# Substitutions at a nanobody interface with NapD

The starting design is a 125-residue nanobody with no reliably predicted position on its target, the chaperone NapD from Pseudomonadota. All structures and binding effects described here are computed predictions, and none has been measured.

Target sequence: MTAHPPRDELHIASLVVQHRADAGPALEALAAELPGLEIAMGDATRSVLLQESPGTRELMDSVDRLRELPGVLNVNLVYHHAEPRQDLEQPLQPETGAGT

Starting nanobody: EVQLLESGGGEVQPGGSLRLSCAASGFTFRVISMSWYRQAPGKQREWVSTIGFKGTTLYAESVKGRFTISRDNAKNTLYLQMSSLRAEDTAVYYCAKKYLYMDPETGGVVVEDYWGQGTLVTVKP

Co-folded model of the target and the binder:
């Protein structure tokens, strides 16, 4: 298997998790186990989690792990942003309206 | 109200070091990606570095190995440690954030960009 250069990317994702009221401890345990996962907000049956990762593989692993937890009913990826270094290095363009 | 206040700029000799700080308030700092940008006189603002909310770091090629971005979530503060400074590093340095707001009912995301006032770094000839 040929090694690729390390990717120089930042991926931020938001996950909306619908779950039973008793799934909170399982969600917290998984967020403590997975290094890029953070519980940002939620209520008794709906939680919003944030995932930071260097790539999509880690994101999809987190989604798969969440879907397998007892008491989790649904996991929706509702936001995904990737910032590769090349896009960040592009010069800013003059604005004629709302942001670019 | 969101506020970003940069500090730590000043004059330094070539090869010197400076540490910039950006004090943040008015949002939940620990879940926000933060960036540094700089603008030299007569040039476009250029990206310097980004740190994710879990600590993933990215650097412009021109500063890689010389600058280190970091954050202290307990103090709501973003840092840029600059070493081996060169005349080309002279610029006003700005911290910036992308703010994520999640609507719990729809899962919608609002992204807002905020910039500080900047702090001047001058590397003497």
């Amino acid at each position: 298997m040929t090694a690729h250069p390390p990717r120089d990317e930042l991926h931020i994702a938001s996950l909306v998790v619908q779950h039973r009221a008793d799934a909170g401890p399982a969600l917290e345990a998984l967020a403590a186990e997975l290094p890029g996962l953070e519980i940002a907000m939620g209520d008794a049956t709906r939680s919003v989690l944030l995932q930071e990762s260097p790539g999509t593989r880690e994101l999809m692993d987190s989604v798969d792990r969440l879907r397998e937890l007892p008491g989790v009913l649904n996991v929706n990826l509702v936001y995904h942003h990737a910032e590769p270094r090349q896009d960040l290095e592009q010069p800013l363009q003059p604005e004629t309206g709302a942001g670019t | 109200e969101v506020q970003l206040l940069e500090s730590g700029g000043g004059e330094v000799q070539p090869g010197g070091s400076l540490r910039l700080s950006c004090a943040a308030s008015g949002f939940t700092f620990r879940v926000i990606s933060m960036s540094w940008y700089r603008q030299a006189p007569g040039k476009q603002r250029e990206w310097v570095s980004t740190i994710g909310f879990k600590g993933t770091t990215l650097y412009a090629e021109s500063v890689k190995g010389r600058f280190t971005i970091s954050r202290d979530n307990a103090k709501n503060t973003l840092y840029l440690q600059m070493s081996s400074l060169r005349a080309e590093d002279t610029a006003v340095y700005y911290c910036a954030k992308k703010y994520l707001y999640m609507d719990p009912e729809t899962g919608g995301v609002v992204v807002e960009d905020y910039w500080g006032q900047g702090t001047l770094v001058t590397v003497k000839p």

Numbering runs sequentially along each chain and follows no antibody scheme. Residues belong to the nanobody unless assigned to the target. Each candidate is built on and compared with the incumbent, the best design so far.

## The CDR loops

Candidate 1 makes Thr56Tyr + Lys98His, in CDR2 and CDR3, where neither original residue has assignable contacts. It ranks worse. With its placement also uncertain, no contact explains the result.

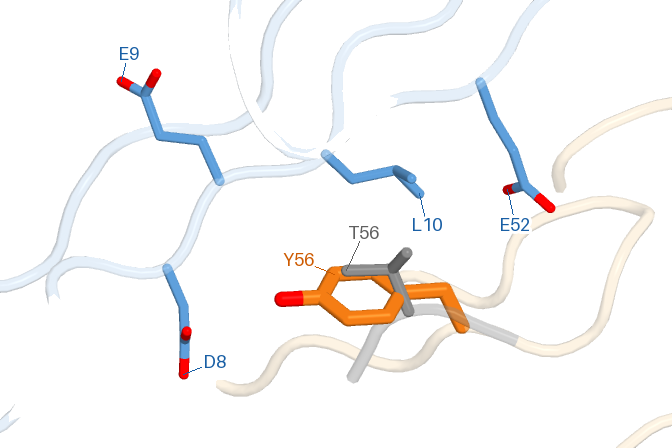
Thr56Tyr is shown near target Asp8, Glu9, Leu10 and Glu52, with the old side chain gray, the new one orange and target residues blue. Only one of the repeated predictions is pictured each time, with dashes for its possible hydrogen bonds; some don't hold up in repeat predictions, and the text doesn't count them.

Candidate 2, Phe53Tyr + Leu58His, adds polarity at two CDR2 positions whose partners are likewise undefined. This design also ranks worse. It finds no dependable orientation, so the cause is unclear.

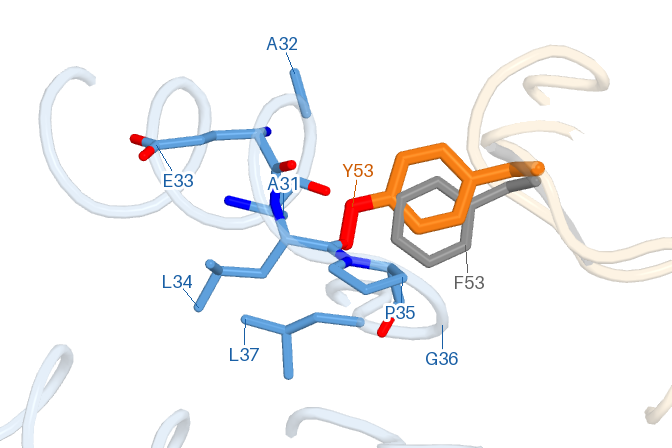
Phe53Tyr is shown near target Ala31 to Leu37, with the old binder laid onto the new pose.

Candidate 3, Ser33Leu + Lys98Leu, replaces a polar CDR1 residue and a charged CDR3 residue, both without defined contacts. The modelled interface improves greatly, and this becomes the incumbent. The nanobody now has a clear position on NapD's strands, with Leu33 against target Ile12 and Glu83, and Leu98 against target His81. Leucines probably help because they are easier to bury than a hydroxyl or a charge, although neither can be credited alone.

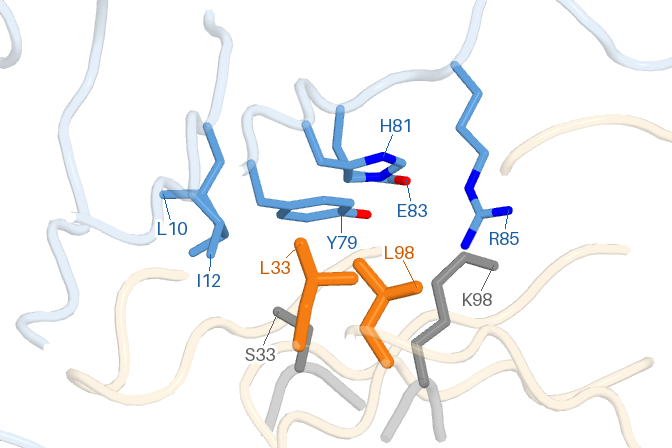
Ser33Leu + Lys98Leu is shown with target Ile12, His81, Glu83 and their neighbors.

## CDR2 and CDR3 on the target's strands

In candidate 4, Thr50His + Val109Met, the original CDR2 threonine touches and hydrogen-bonds to target Glu83, while the CDR3 valine rests on target Val48 and Val78. The pair is expected to reduce affinity sharply. No reliable binding mode remains, suggesting that at least one site cannot take the larger side chain.

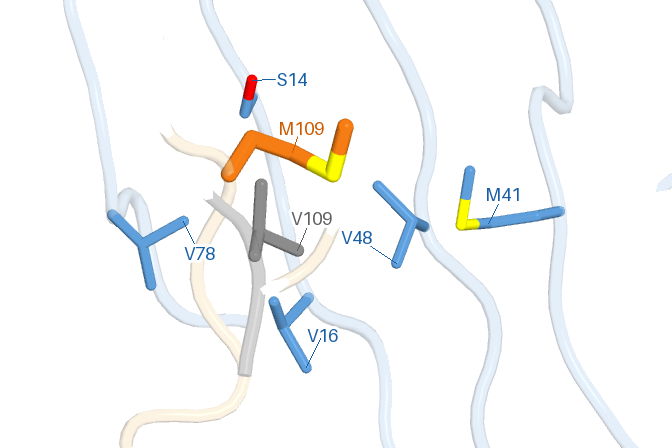
Val109Met is shown among target Ser14, Val16, Met41, Val48 and Val78.

Candidate 5 makes Gly52Arg + Lys54Gln in CDR2. Gly52 grazes target Leu10 and Glu52. Lys54 lies against target Gly36 and Glu52, with a backbone hydrogen bond to the latter and a salt bridge to target Glu38. The candidate ranks far worse and loses its defined placement. Crowding by arginine where there was no side chain is a plausible cause.

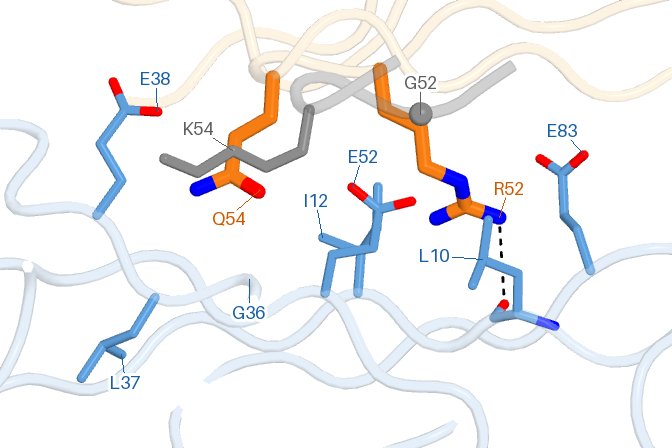
Gly52Arg + Lys54Gln is shown with target residues including Leu10, Glu38 and Glu52.

Candidate 6 carries Thr57Ile + Asp113Glu. Thr57 in CDR2 has no persistent partner, whereas Asp113 in CDR3 forms a salt bridge with target Arg85. It ranks better, and both substitutions are carried forward. Glu113 keeps the bridge, Ile57 still makes no lasting contact, and Thr56 gains a backbone hydrogen bond to target Glu52. The longer acid may reach its partner more easily, or isoleucine may settle the adjacent backbone.

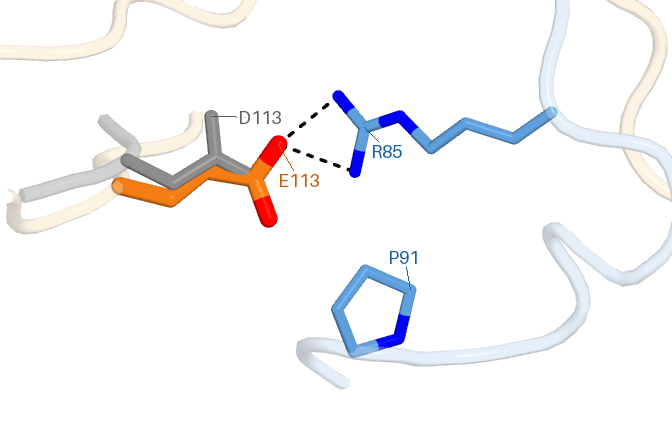
Asp113Glu is shown beside target Arg85 and Pro91.

## Around target His81, Glu83 and Arg85

Candidate 7, Thr50Asn + Glu113Tyr, alters the side chains that bond to target Glu83 and Arg85, respectively. The modelled interface deteriorates severely, leaving no trustworthy pose. Tyrosine cannot supply the negative charge for a salt bridge, and asparagine has a different shape from threonine, so either could be responsible.

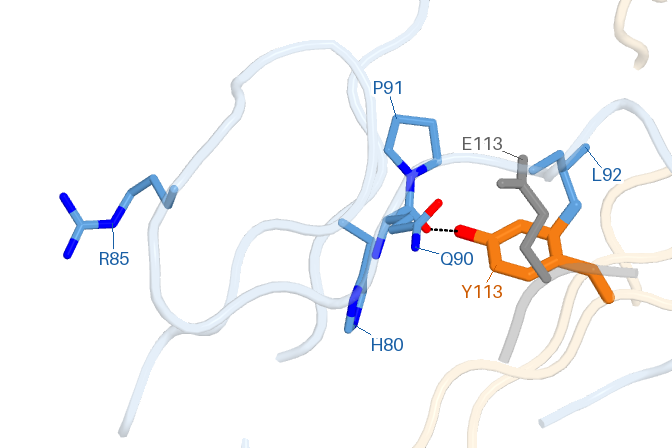
Glu113Tyr is shown with target His80, Arg85 and Gln90 to Leu92.

Candidate 8 combines Gly55Glu + Leu98Tyr. Gly55 in CDR2 only brushes target Glu52, and Leu98 leans on target His81. The ranking is essentially unchanged, and the incumbent stays. Glu55 remains peripheral, while Tyr98 keeps the histidine contact and hydrogen-bonds to target Glu83 and Arg85. Ser35 also gains a bond to target Glu83, and Leu33 and framework Tyr37 add packing. However, Thr50 loses its hydrogen bond to target Glu83, as does Tyr37 to target Arg85, so gains and losses may cancel.

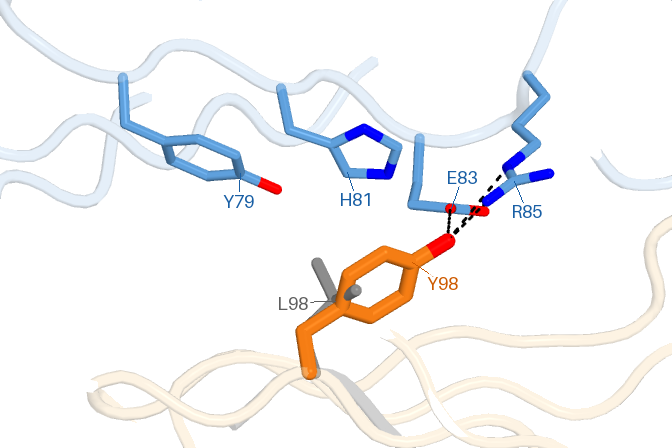
Leu98Tyr is shown with target Tyr79, His81, Glu83 and Arg85.

Candidate 9, Leu33Tyr + Glu113Asp, enlarges the residue lying on target Ile12 and Glu83 and shortens the partner of target Arg85. It ranks far worse and cannot be placed reliably. Because Asp113 supports a defined complex in candidate 3, the bulk of Tyr33 is the likelier problem.

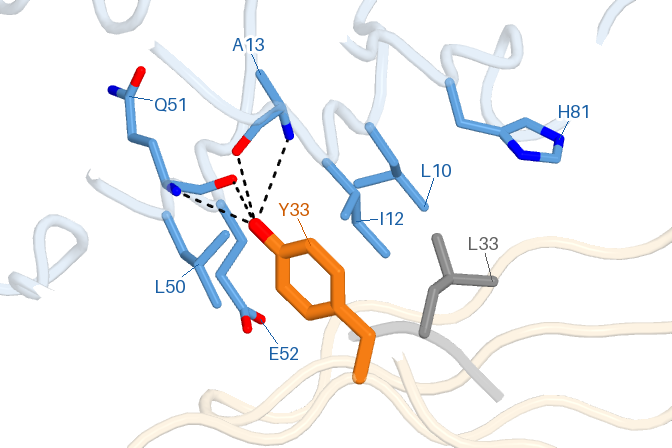
Leu33Tyr is shown among target residues including Ile12, Leu50 and His81.

## Around target Glu52 and the neighboring strands

Candidate 10 introduces Gly52Glu + Val111Ile. The glycine lightly touches target Leu10 and Glu52, and Val111 in CDR3 sits against target Tyr79. Affinity is expected to fall steeply, and the orientation becomes uncertain. A side chain at binder position 52 may crowd the interface, here also bringing two acids together, though a cost from Ile111 cannot be excluded.

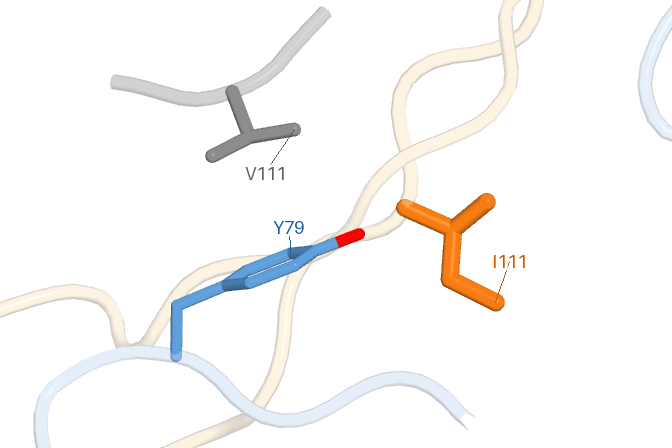
Val111Ile is shown beside target Tyr79, with the variant laid onto the earlier design's pose.

Candidate 11 makes Lys54Gln + Thr56Phe + Leu100Thr. Lys54 contacts target Gly36, Glu38 and Glu52; Thr56 touches target Leu10 and hydrogen-bonds to target Glu52; and Leu100 in CDR3 covers target Met41 and Leu50. The result ranks far worse, with no settled binding mode. Losing the Thr56 hydroxyl or the nonpolar reach of Leu100 could explain this, but the effects cannot be separated.

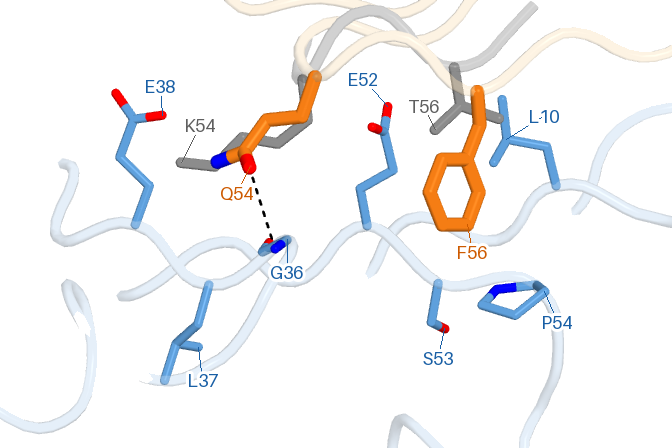
Lys54Gln + Thr56Phe is shown with target Leu10, Gly36, Glu38, Glu52 and nearby residues.

Candidate 12, Thr50Ser + Glu113Ile, changes the threonine bonded to target Glu83 and the acid paired with target Arg85. The modelled interface deteriorates markedly. Ser50 keeps the hydrogen bond but loses the packing, and Ile113 has no stable partner. In the framework, Tyr37 loses its bond to target Arg85 and Gln44 its contact with target Glu89. Threonine's methyl group, the charge at position 113, or both appear to matter.

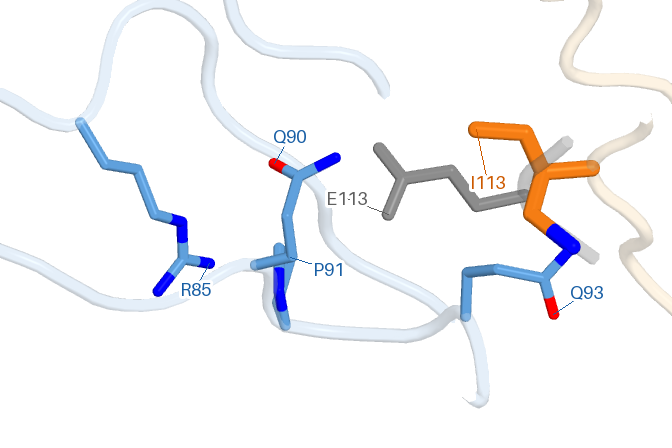
Glu113Ile is shown with target Arg85, Gln90, Pro91 and Gln93.

Candidate 13 carries Thr50Tyr + Thr56Leu + Leu98Gly, at residues that engage target Glu83, Glu52 and His81, respectively. It is expected to reduce affinity greatly, and no dependable complex emerges. Added bulk at position 50, a missing hydroxyl at 56 and a gap at 98 are all possible causes.

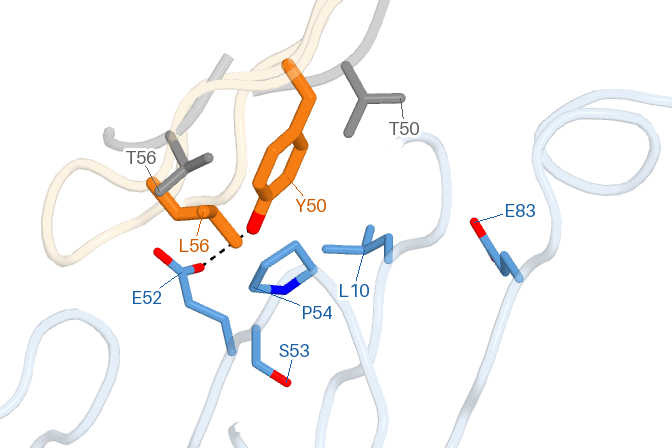
Thr50Tyr + Thr56Leu is shown with target residues including Leu10, Glu52 and Glu83.

Candidate 14 makes Phe29Tyr + Lys54Ala + Gly108Ala, one in each CDR. Of the original residues, only Lys54 has persistent contacts, with target Gly36, Glu38 and Glu52. The candidate ranks better and becomes the incumbent. Ala54 gives up the first two partners but keeps its packing and backbone hydrogen bond with target Glu52, to which Gly55 gains a backbone bond. Tyr29 and Ala108 make no lasting contact, and Gln44 leaves target Glu89. The lysine's salt bridge thus seems dispensable, perhaps offset by better backbone pairing, although no substitution is isolated.

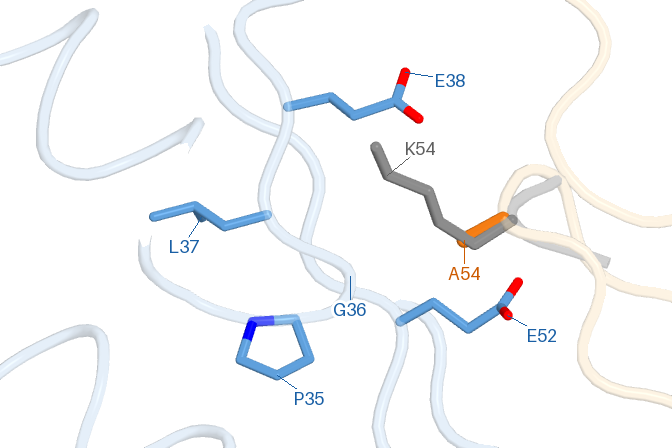
Lys54Ala is shown with target Pro35 to Glu38 and Glu52.

## Around target Leu10, Ile12 and Met41

Candidate 15 is Leu58His + Leu100Pro. Leu58 lies across target Asp8, Glu9, Leu10 and Glu83, and Leu100 across target Met41 and Leu50. It ranks far worse, and the nanobody moves. His58 retains only target Asp8, and Pro100 disengages. Arg30 leaves target Leu50, while Trp47 and Thr50 lose their bonds to target Glu83. The leucines probably act as nonpolar anchors, and proline may also distort CDR3.

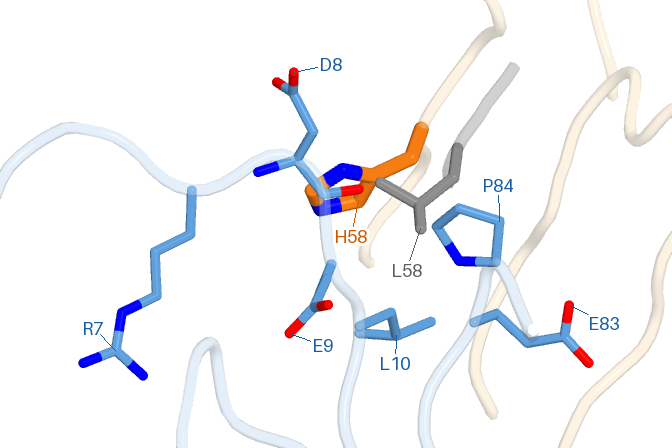
Leu58His is shown with target Arg7 to Leu10, Glu83 and Pro84.

Candidate 16, Leu33Arg + Gly52Arg, replaces the leucine on target Ile12 and Glu83 and the glycine skimming target Leu10 and Glu52. The modelled interface deteriorates sharply. Arg33 and Arg52 form salt bridges with target Glu83 and Glu52, respectively, and Arg52 also meets target Leu10 and Ile12. Yet the nanobody is displaced, with Trp47 moving to target Leu88 and Glu89, and both Trp47 and Thr50 losing their bonds to target Glu83. The new charge pairs apparently cannot repay that disruption.

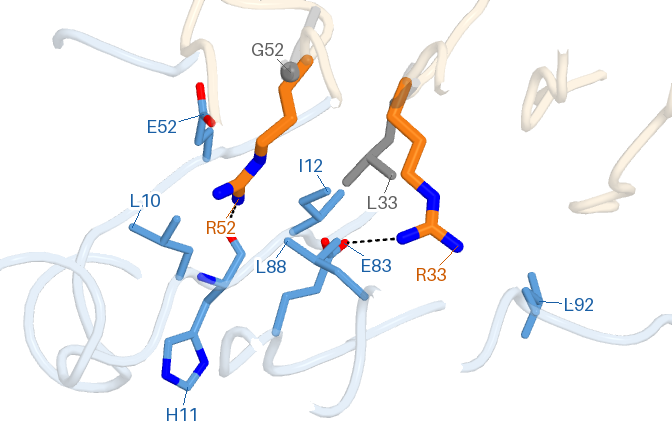
Leu33Arg + Gly52Arg is shown with target residues including Leu10, Ile12, Glu52 and Glu83.

Candidate 17, Gly52Ile + Leu98Ile, alters the same glycine and the leucine on target His81. A large reduction in affinity is expected. Ile52 reaches target Leu10 and Ile12 in a shifted complex, and Ile98 meets target Leu92 instead of the histidine. Although Leu100 and Val109 gain packing, Ile32 and Leu33 lose target Ile12, and Trp47 loses its bond to target Glu83. Even a nonpolar side chain at position 52 may push CDR1 aside.

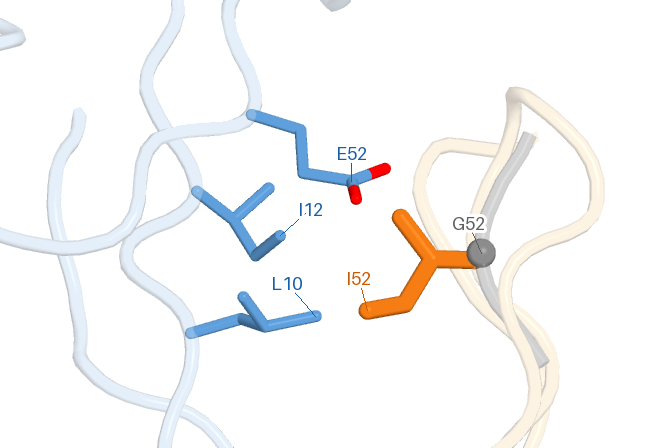
Gly52Ile is shown with target Leu10, Ile12 and Glu52.

Candidate 18 makes Thr50Lys + Phe53Lys + Leu58Phe. Thr50 bonds to target Glu83, which Leu58 also touches along with target Asp8 to Leu10. Phe53 nestles among target Ile12, Glu38, Leu50, Gln51 and Glu52, with a backbone bond to the last. The design ranks far worse and has no reliable placement. Burying lysines and removing a well-packed ring are likely costs, while the effect of Phe58 is unresolved.

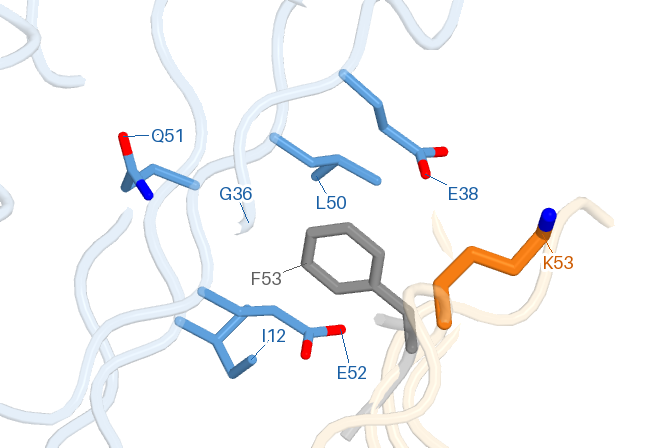
Phe53Lys is shown with target Ile12, Gly36, Glu38 and Leu50 to Glu52.

Candidate 19 carries Met102Val + Gly107Arg in CDR3, where Met102 touches target Met41 and Gly107 makes a backbone hydrogen bond to target Arg46. Predicted affinity is about the same, so the incumbent is retained. Both contacts survive. Arg107 adds a salt bridge to target Asp43 but also lies against the positively charged target Arg46, and attraction and repulsion may balance.

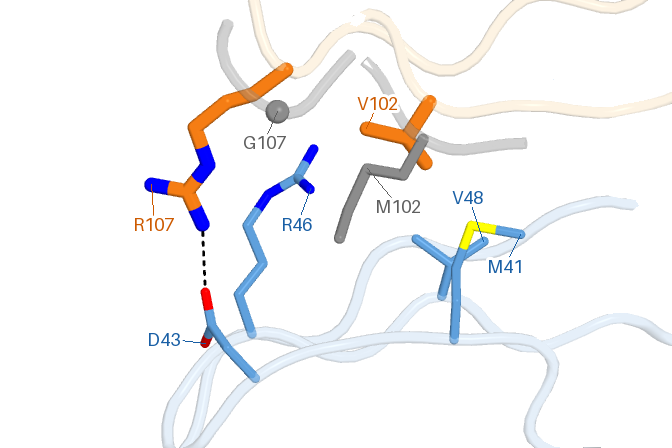
Met102Val + Gly107Arg is shown with target Met41, Asp43, Arg46 and Val48.

## The whole interface

The best design overall is candidate 14, which differs from the start by Phe29Tyr + Ser33Leu + Lys54Ala + Thr57Ile + Lys98Leu + Gly108Ala + Asp113Glu. It ranks far better than the starting design, and its interface is predicted with confidence.

Final nanobody: EVQLLESGGGEVQPGGSLRLSCAASGFTYRVILMSWYRQAPGKQREWVSTIGFAGTILYAESVKGRFTISRDNAKNTLYLQMSSLRAEDTAVYYCAKLYLYMDPETGAVVVEEYWGQGTLVTVKP

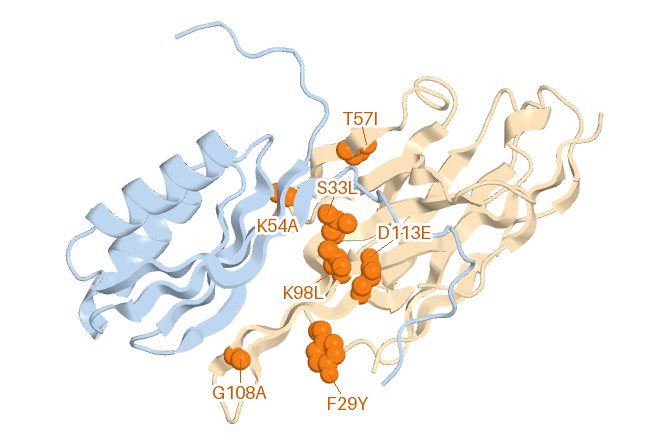
The final complex is shown with NapD pale blue, the nanobody pale orange and the side chains that differ from the start as orange spheres.

The predictions favor a close-fitting nonpolar surface over NapD's strands. Ile32, Leu33 and Phe53 gather around target Ile12, Leu58 covers target Leu10, and Leu98 meets target His81. Further along CDR3, Leu100 rests on target Met41 and Leu50, while Val109 and Val111 cover target Val48, Val78 and Tyr79.

They also favor specific polar partners around that surface: Thr50 and Trp47 for target Glu83, Thr56 and the backbone of binder residues 53 to 56 for target Glu52, and Tyr37 with an acid at position 113 for target Arg85. Arg30 and Lys64 pair with target Glu38 and Asp8, though neither is varied. In the combinations tried, there is room for alanine at binder position 54, glutamate at 55, tyrosine at 98, valine at 102 and arginine at 107.

The predictions disfavor designs that replace Gly52 or Thr50, put tyrosine or arginine at position 33, remove the acid at 113, or give up Phe53, Thr56, Leu58 or Leu100. Because substitutions always come in groups, these preferences are inferences. Overall, preserving the packing and hydrogen-bond network is favored over adding salt bridges that disturb it.